# Shaping a nanobody against FabG

This site on FabG, a 3-oxoacyl-[acyl-carrier-protein] reductase from the Klebsiella/Raoultella group, mixes nonpolar side chains with arginines, aspartates and exposed backbone. A binder has to cover the greasy parts without stripping water from polar groups and leaving them unpaired. The structures here were predicted, and every outcome was computed from them rather than measured.

Target sequence: MSFQHKVAIVTGSTAGIGEVVAEQLHQAGARVIVVGRSREQAERKAKSLSADGRTAAGIACDVSQPEQVRRMIDEVVSRFGRLDLCG

Starting nanobody: QVQLVESGGGSVQAGGSLRLSCAASGSISSFDSMGWYRQAPGKQRELVAAIFSDGNTYYADFVKGRFTISRDNAKNTVYLQMNSLKPEDTAVYYCKAIRERDPGSFEVYQYWGQGTQVTVSS

Structure prediction before any mutation:
């Protein structure tokens, strides 16, 4: 079973359990979108996974707001042309 | 150099149908995704639908089953079948293609068509 090259959104991934999930998916070969309310924290965590930004990116999103979640999904599809996993 | 040419736009009464086509010109072997976007006057360009290299599709929420994206790999053409059209669907529709700069990278090349006007009258 391989996540190689898949694009995964991991909500709440700047800390805690979400951070571990993002790290493990990234280690398994996935490209990971780190999501948190703070843009700076999400981008910083993404940079720690992928210094050159080729396999991780950060997006700010308040996941309690459905409109922001919808815009986030549209953004990922629009910018990267792929979305395989969301959690 | 990749060029995308849209066709099939026009004027139609509400409830009607149109089929948009987007043909890639020049030498290309594959894109990682292709899709349709639209822009109404005074609005931001927004995603309508996308089709990925594995054949999976994605639709914006406002589509609600009215539109279908499809691909003909032999003709290197992507279609948008638009049914049950409403006046709020009036916009310029753009084709977009994405190719990963390197396999598995978030860096991409993006290619846009010139747009085709769709006008839906009540």

Numbering runs sequentially along each chain, without an antibody scheme. Each step mutated the parent sequence, meaning the best nanobody so far, and mutations were carried forward only where stated.

## Step 1: S33->N + Y58->S

S33 in CDR1 rested on target G81, while Y58 in CDR2 covered target I73 and V77 and hydrogen-bonded to D74. The pair ranked far worse. No reliable binding arrangement emerged; losing the ring may have mattered, but neither mutation was tested alone.

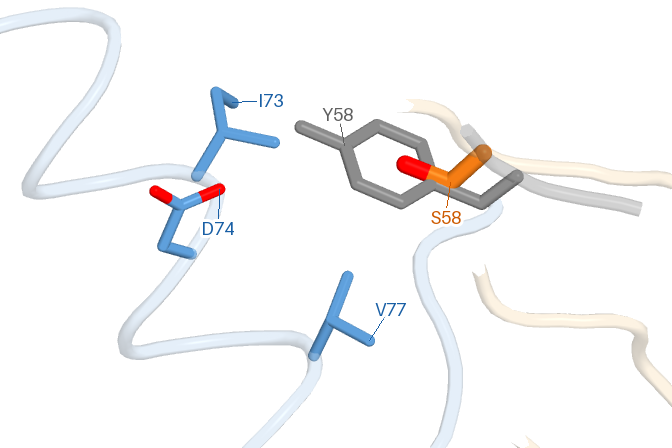
Y58->S beside target I73, D74 and V77, with the old side chain gray, the new one orange and target residues blue. The close-ups each come from a single predicted structure, whose polar contacts are dashed; the text counts only contacts that most of the models share.

## Step 2: D32->H

D32 in CDR1 only grazed target G81. The predicted effect was negative. Histidine made the same marginal contact, so the contacts did not explain the decline.

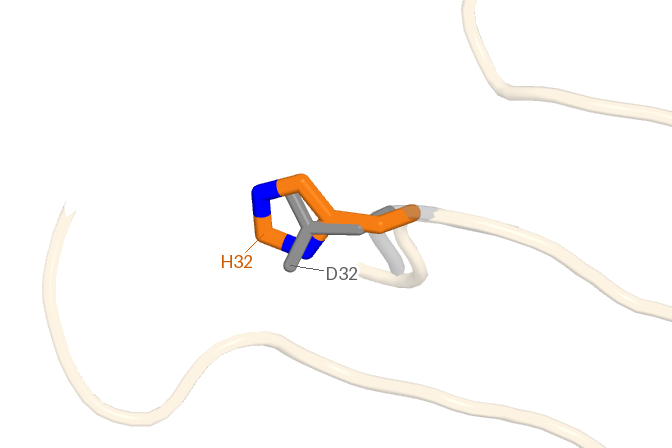
D32->H, with no target residue near enough to draw.

## Step 3: E107->Y

E107 in CDR3 formed a salt bridge with target R54. Tyrosine was favored by the calculation and entered the parent sequence. It lay against target G53 and R54 and hydrogen-bonded to the D52 backbone. Target R54 also gained a backbone hydrogen bond from binder P103 and packing from binder S105. A ring fitted against this loop was probably worth more than an ion pair competing with water.

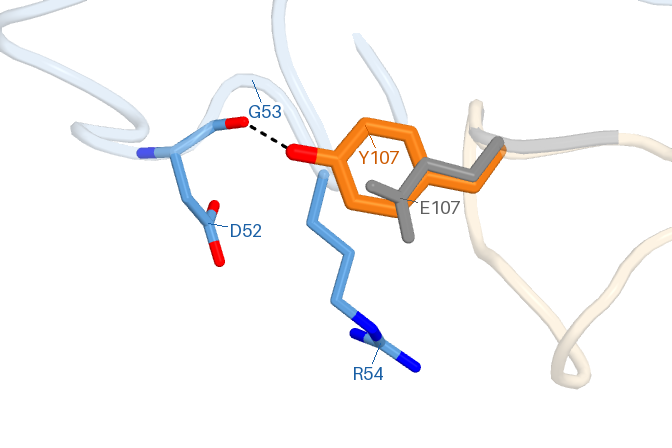
E107->Y with target D52, G53 and R54.

## Step 4: G104->Y + S105->T

In CDR3, G104 skimmed target H5, R31, R54 and T55, while S105 touched target R54 and bonded through its backbone to R31. The mutations were predicted to be severely damaging. The nanobody could not be placed reliably, perhaps because the loop needed glycine's small size or flexibility, although threonine could also have contributed.

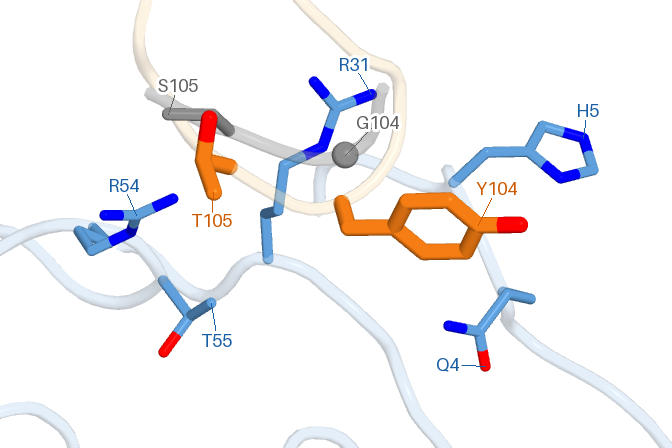
G104->Y + S105->T near target H5, R31, R54 and T55.

## Step 5: F106->L + Y107->E

F106 in CDR3 nestled among target V7, R31 to I33, R54 to A57 and F80, with a backbone-to-backbone hydrogen bond to R54. Y107 lay along target D52 to R54. Predicted affinity was much lower. Leucine kept the backbone bond but lost target V32, and glutamate gave up the contacts gained in step 3. That reversal probably explained part of the loss, and poorer filling by leucine may have added to it.

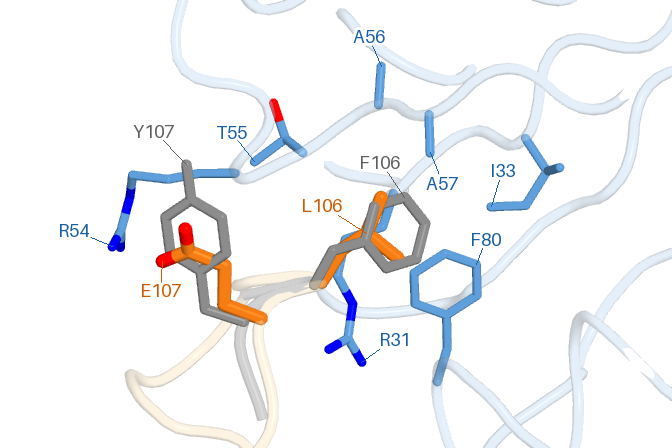
F106->L + Y107->E amid target R31, I33, R54 to A57 and F80.

## Step 6: Y58->H + Q110->H

Y58 touched target I73, D74 and V77, hydrogen-bonding to D74, while Q110 in CDR3 hardly reached target S78 and R79. The variant ranked better, and both mutations were kept. H58 preserved the hydrogen bond and the I73 and V77 contacts, and H110 settled against target R79. Either the compact polar ring at 58 or the added packing could have helped.

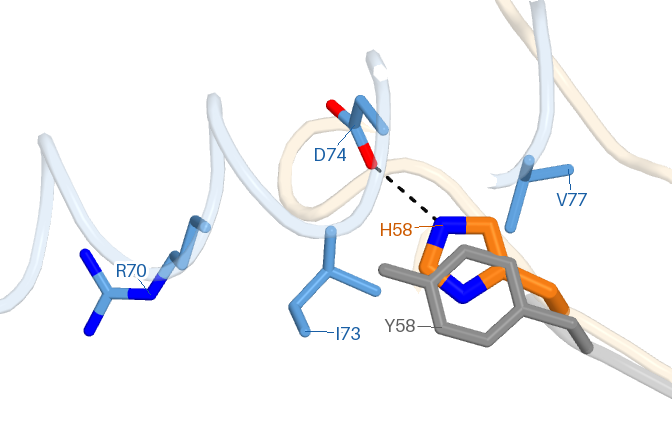
Y58->H with target R70, I73, D74 and V77.

## Step 7: D54->N + I98->M

Binder D54 in CDR2 had no stable partner, and I98 in CDR3 leaned on target F80 and G81. The calculation disfavored the pair. N54 remained unengaged, methionine added target S78 and R79, and binder V108 reached target F80, but binder H58 lost target I73. The contacts offered no clear cause: touching more residues need not mean fitting better.

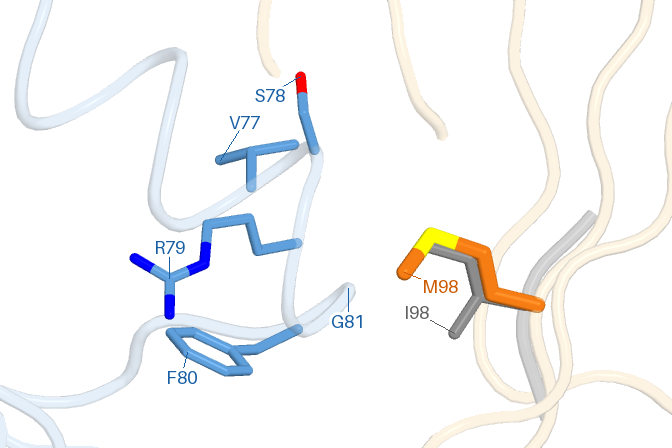
I98->M alongside target V77 to G81.

## Step 8: H58->N + F106->T

H58 contacted target I73, D74 and V77, and F106 filled the pocket around target V7, I33 and F80. The predicted effect was strongly negative. No dependable complex was modelled. Small, polar threonine plausibly left the pocket underfilled, though the ring at 58 was lost too.

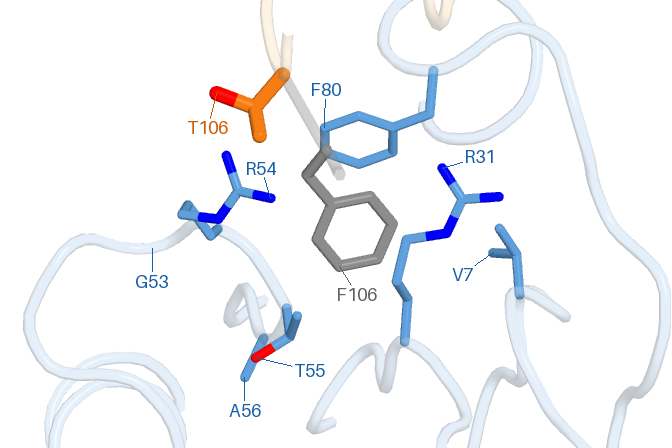
F106->T laid onto the parent sequence's pose, near target V7, R31, R54 and F80.

## Step 9: E100->D + Y107->W

E100 in CDR3 formed a salt bridge with target R31, while Y107 engaged target D52 to R54. This combination ranked far worse. Aspartate retained the bridge, and tryptophan kept tyrosine's contacts while adding packing against target D52, so the contacts left the drop unexplained.

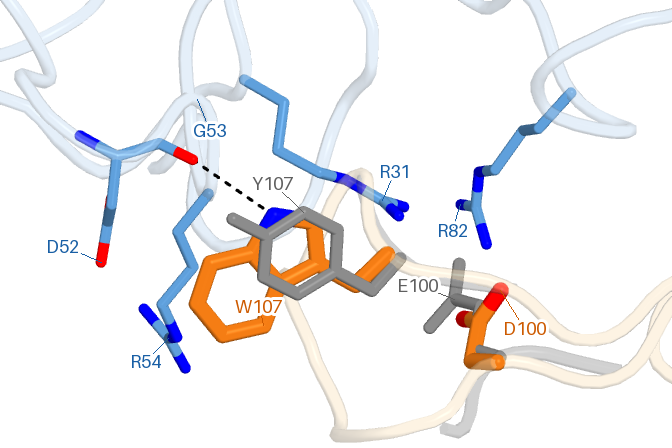
E100->D + Y107->W with target R31, D52, G53, R54 and R82.

## Step 10: E100->D + Y107->S

The same partners of target R31 and the D52 to R54 loop were mutated, now with serine at 107. The result was strongly disfavored. D100 still paired with target R31, but serine made no lasting contact. Losing the ring probably hurt, and the shorter acid, shared with step 9, may have carried its own cost.

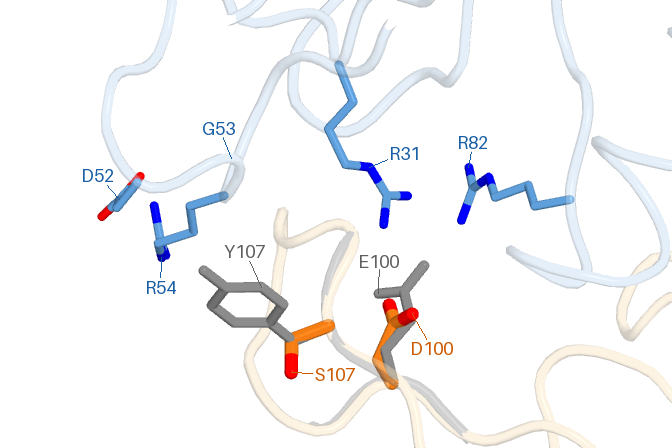
E100->D + Y107->S with target R31, D52, G53, R54 and R82.

## Step 11: S105->W + F106->L

The S105 backbone bonded to target R31, next to F106 in its pocket. Predicted affinity fell sharply. Tryptophan kept that bond and touched target R54, but leucine lacked phenylalanine's packing against target V32, I33 and R54. Binder Y107 lost target D52 and R54, and binder I98 lost target F80, suggesting that the disturbance spread along CDR3.

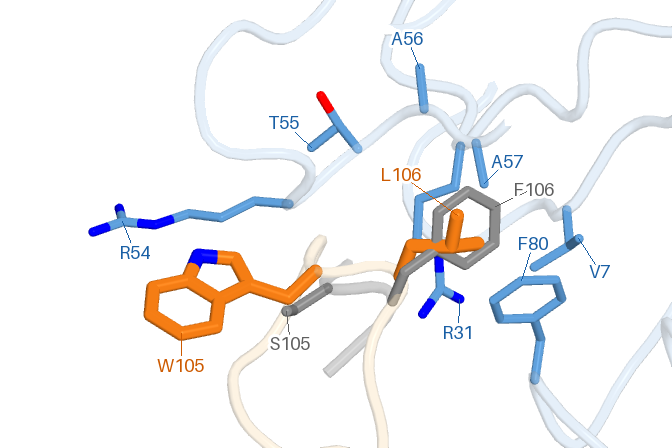
S105->W + F106->L among target V7, R31, R54 to A57 and F80.

## Step 12: F52->L + I98->M

Binder F52 in CDR2 covered target V77, G81 and R82, and I98 touched target F80 and G81. The pair was predicted to be advantageous and joined the parent sequence. Leucine kept phenylalanine's partners, methionine held only G81, and binder Y107 lost target G53. However, binder S53 gained a backbone-to-backbone bond with target G81 and packing against R82, while binder H110 bonded to the target R79 backbone. The smaller leucine may have let CDR2 approach more closely, but its contribution was not isolated.

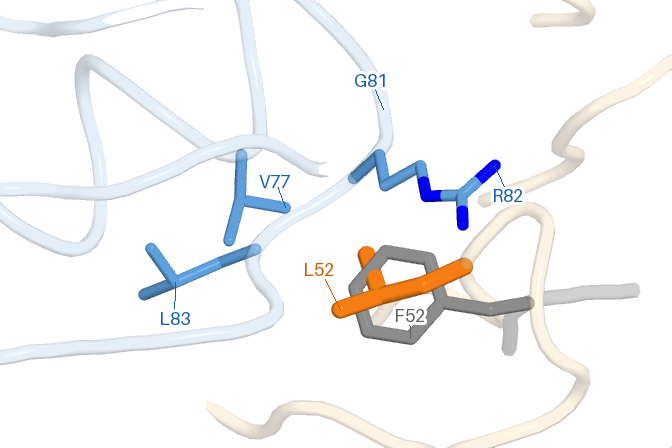
F52->L beside target V77, G81, R82 and L83.

## Step 13: F106->N + Y107->M

F106 occupied the pocket, and Y107 contacted target D52 and R54. Replacing both ranked far worse. The prediction gave no trustworthy placement, possibly because asparagine suited the nonpolar pocket poorly and methionine lacked tyrosine's hydroxyl.

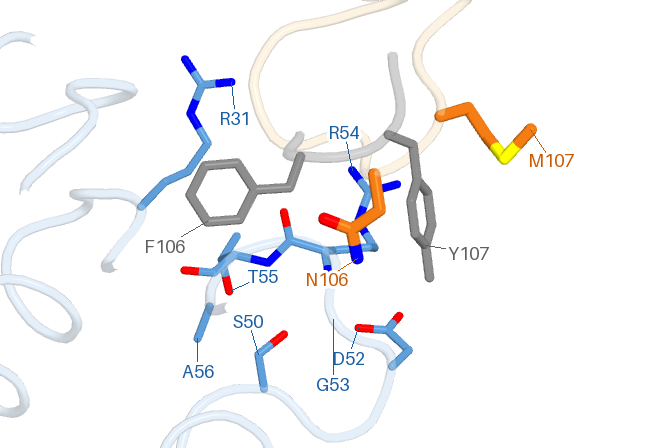
F106->N + Y107->M laid onto the parent sequence's pose, near target R31 and D52 to A56.

## Step 14: S33->T + R101->N

S33 sat against target G81, whereas R101 in CDR3 had no persistent contact. Predicted affinity was lower. Threonine added a hydrogen bond to the G81 backbone, N101 stayed free, and binder M98 and V108 reached target F80. Yet binder S53 lost target G81 and R82, and binder L52 lost target V77. The gains apparently did not repay the loosening of CDR2.

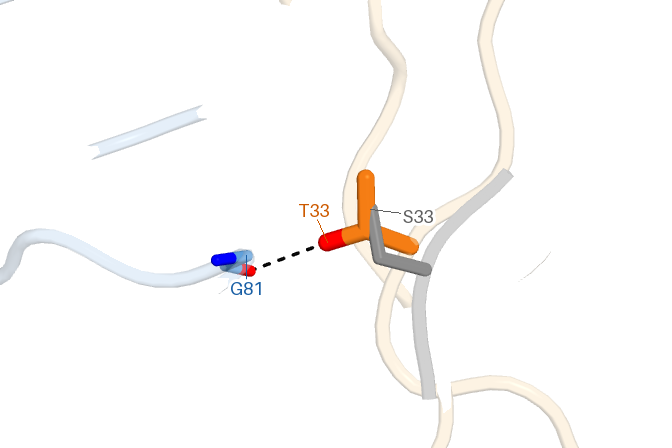
S33->T next to target G81.

## Step 15: M98->H + V108->D

M98 touched target G81, and V108 in CDR3 brushed target R79 and F80. The calculation heavily disfavored these mutations. The binding geometry became uncertain; polar groups beside target F80 may have been costly to strip of water.

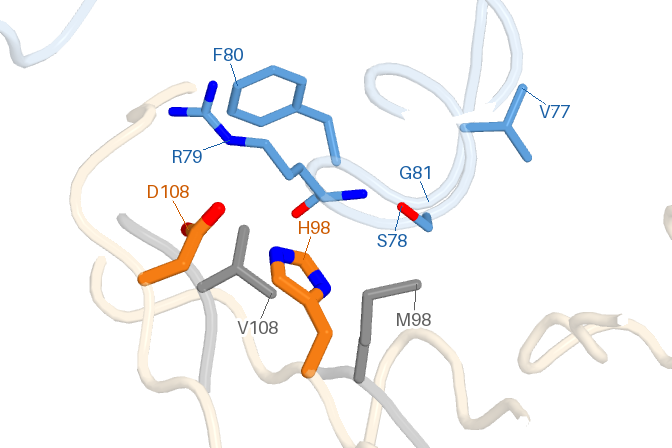
M98->H + V108->D alongside target V77 to G81.

## Step 16: L52->F + S105->R

L52 contacted target V77, G81 and R82, while S105 engaged target R31 and R54. The predicted effect was markedly negative. Those contacts survived, but R105 brought positive charge close to target R54, and the bonds and packing gained by binder S53 and H110 in step 12 disappeared. Both repulsion and the bulkier ring were plausible causes.

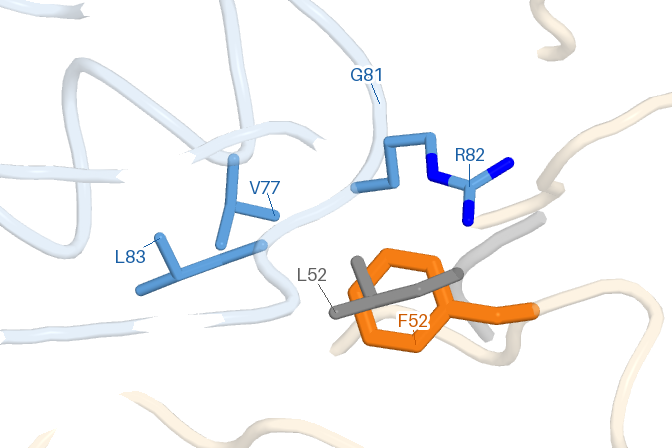
L52->F beside target V77, G81, R82 and L83.

## Step 17: S105->L + Y107->I

S105 and Y107 both touched target R54, and hydrogen-bonded to target R31 and D52, respectively. The variant ranked much worse. No convincing complex emerged, perhaps because branched hydrocarbons fitted this polar edge poorly.

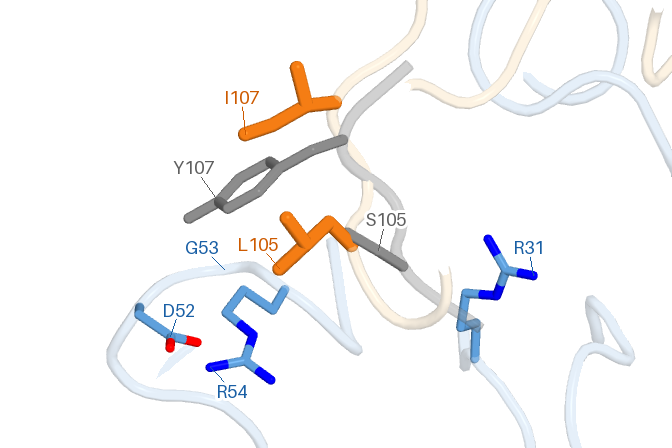
S105->L + Y107->I with target R31, D52, G53 and R54.

## Step 18: H58->Q

H58 hydrogen-bonded to target D74 and rested on V77. Glutamine was predicted to be highly damaging. It kept V77 but lost the D74 bond, and binder H110 lost its bond to target R79. Glutamine can donate hydrogen bonds, so the rigid rings of histidine and tyrosine probably positioned their donors better.

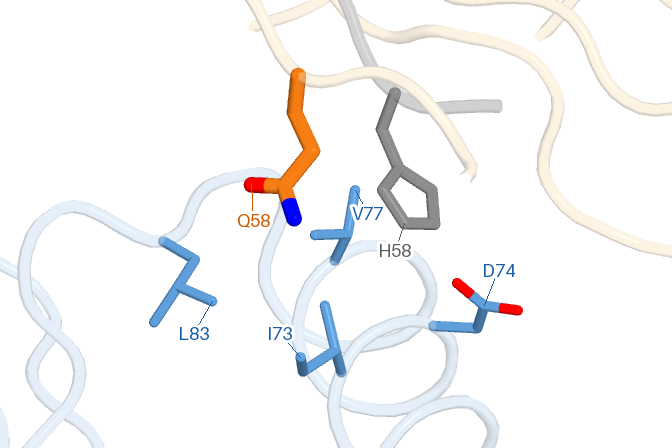
H58->Q with target I73, D74, V77 and L83.

## Step 19: G104->L

G104 lightly contacted target H5, R31, R54 and T55. Predicted affinity was far lower with leucine. As in step 4, no reliable arrangement was found, and this single mutation strengthened the inference that the loop needed glycine's size or backbone freedom.

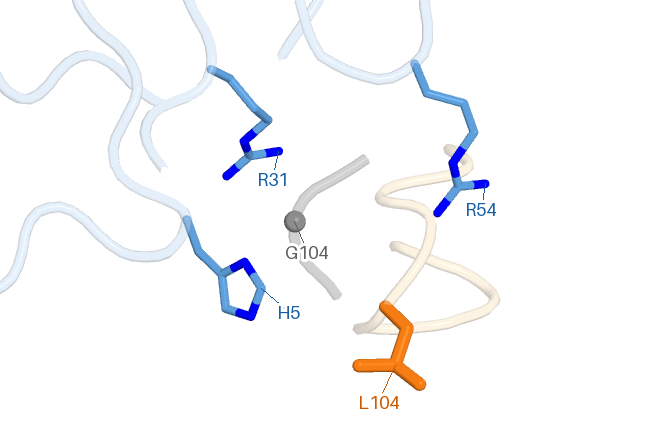
G104->L laid onto the parent sequence's pose, near target H5, R31 and R54.

## The resulting design

The best design came from step 12 and ranked far better than the start. It carried F52->L + Y58->H + I98->M + E107->Y + Q110->H.

Final sequence: QVQLVESGGGSVQAGGSLRLSCAASGSISSFDSMGWYRQAPGKQRELVAAILSDGNTHYADFVKGRFTISRDNAKNTVYLQMNSLKPEDTAVYYCKAMRERDPGSFYVYHYWGQGTQVTVSS

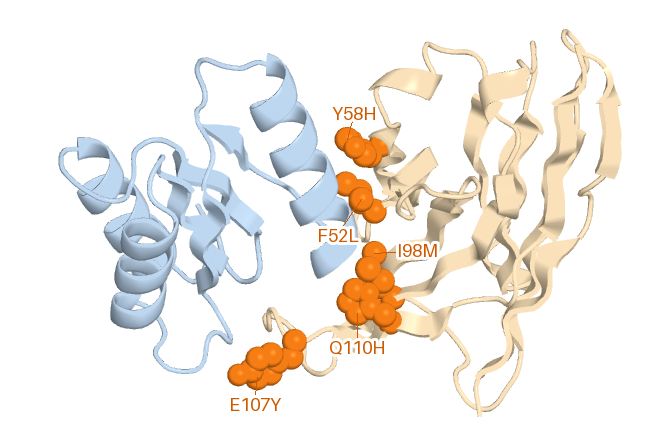
The final complex, with the target pale blue, the binder pale orange and side chains that differ from the start as orange spheres.

## What this target wants from a binder

In CDR3, the predictions favored glycine at 104, phenylalanine at 106 in the nonpolar pocket, and tyrosine at 107 against the target's D52 to R54 loop. They also favored keeping small S105 and acidic E100 by target R31, although these two and F106 were only changed in pairs.

Along the target helix, they favored a hydrogen-bonding ring at 58 facing target D74, with H58 and H110 improving the ranking together, as did L52 and M98. Binder Y37, L47, D61 and K96 also contacted this helix but were never varied.

The clearest things to avoid were bulk at 104, glutamine at 58 and, less severely, histidine at 32 or glutamate at 107. Paired mutations also argued against smaller residues at 106, positive charge near target R54, and polar replacements beside target F80.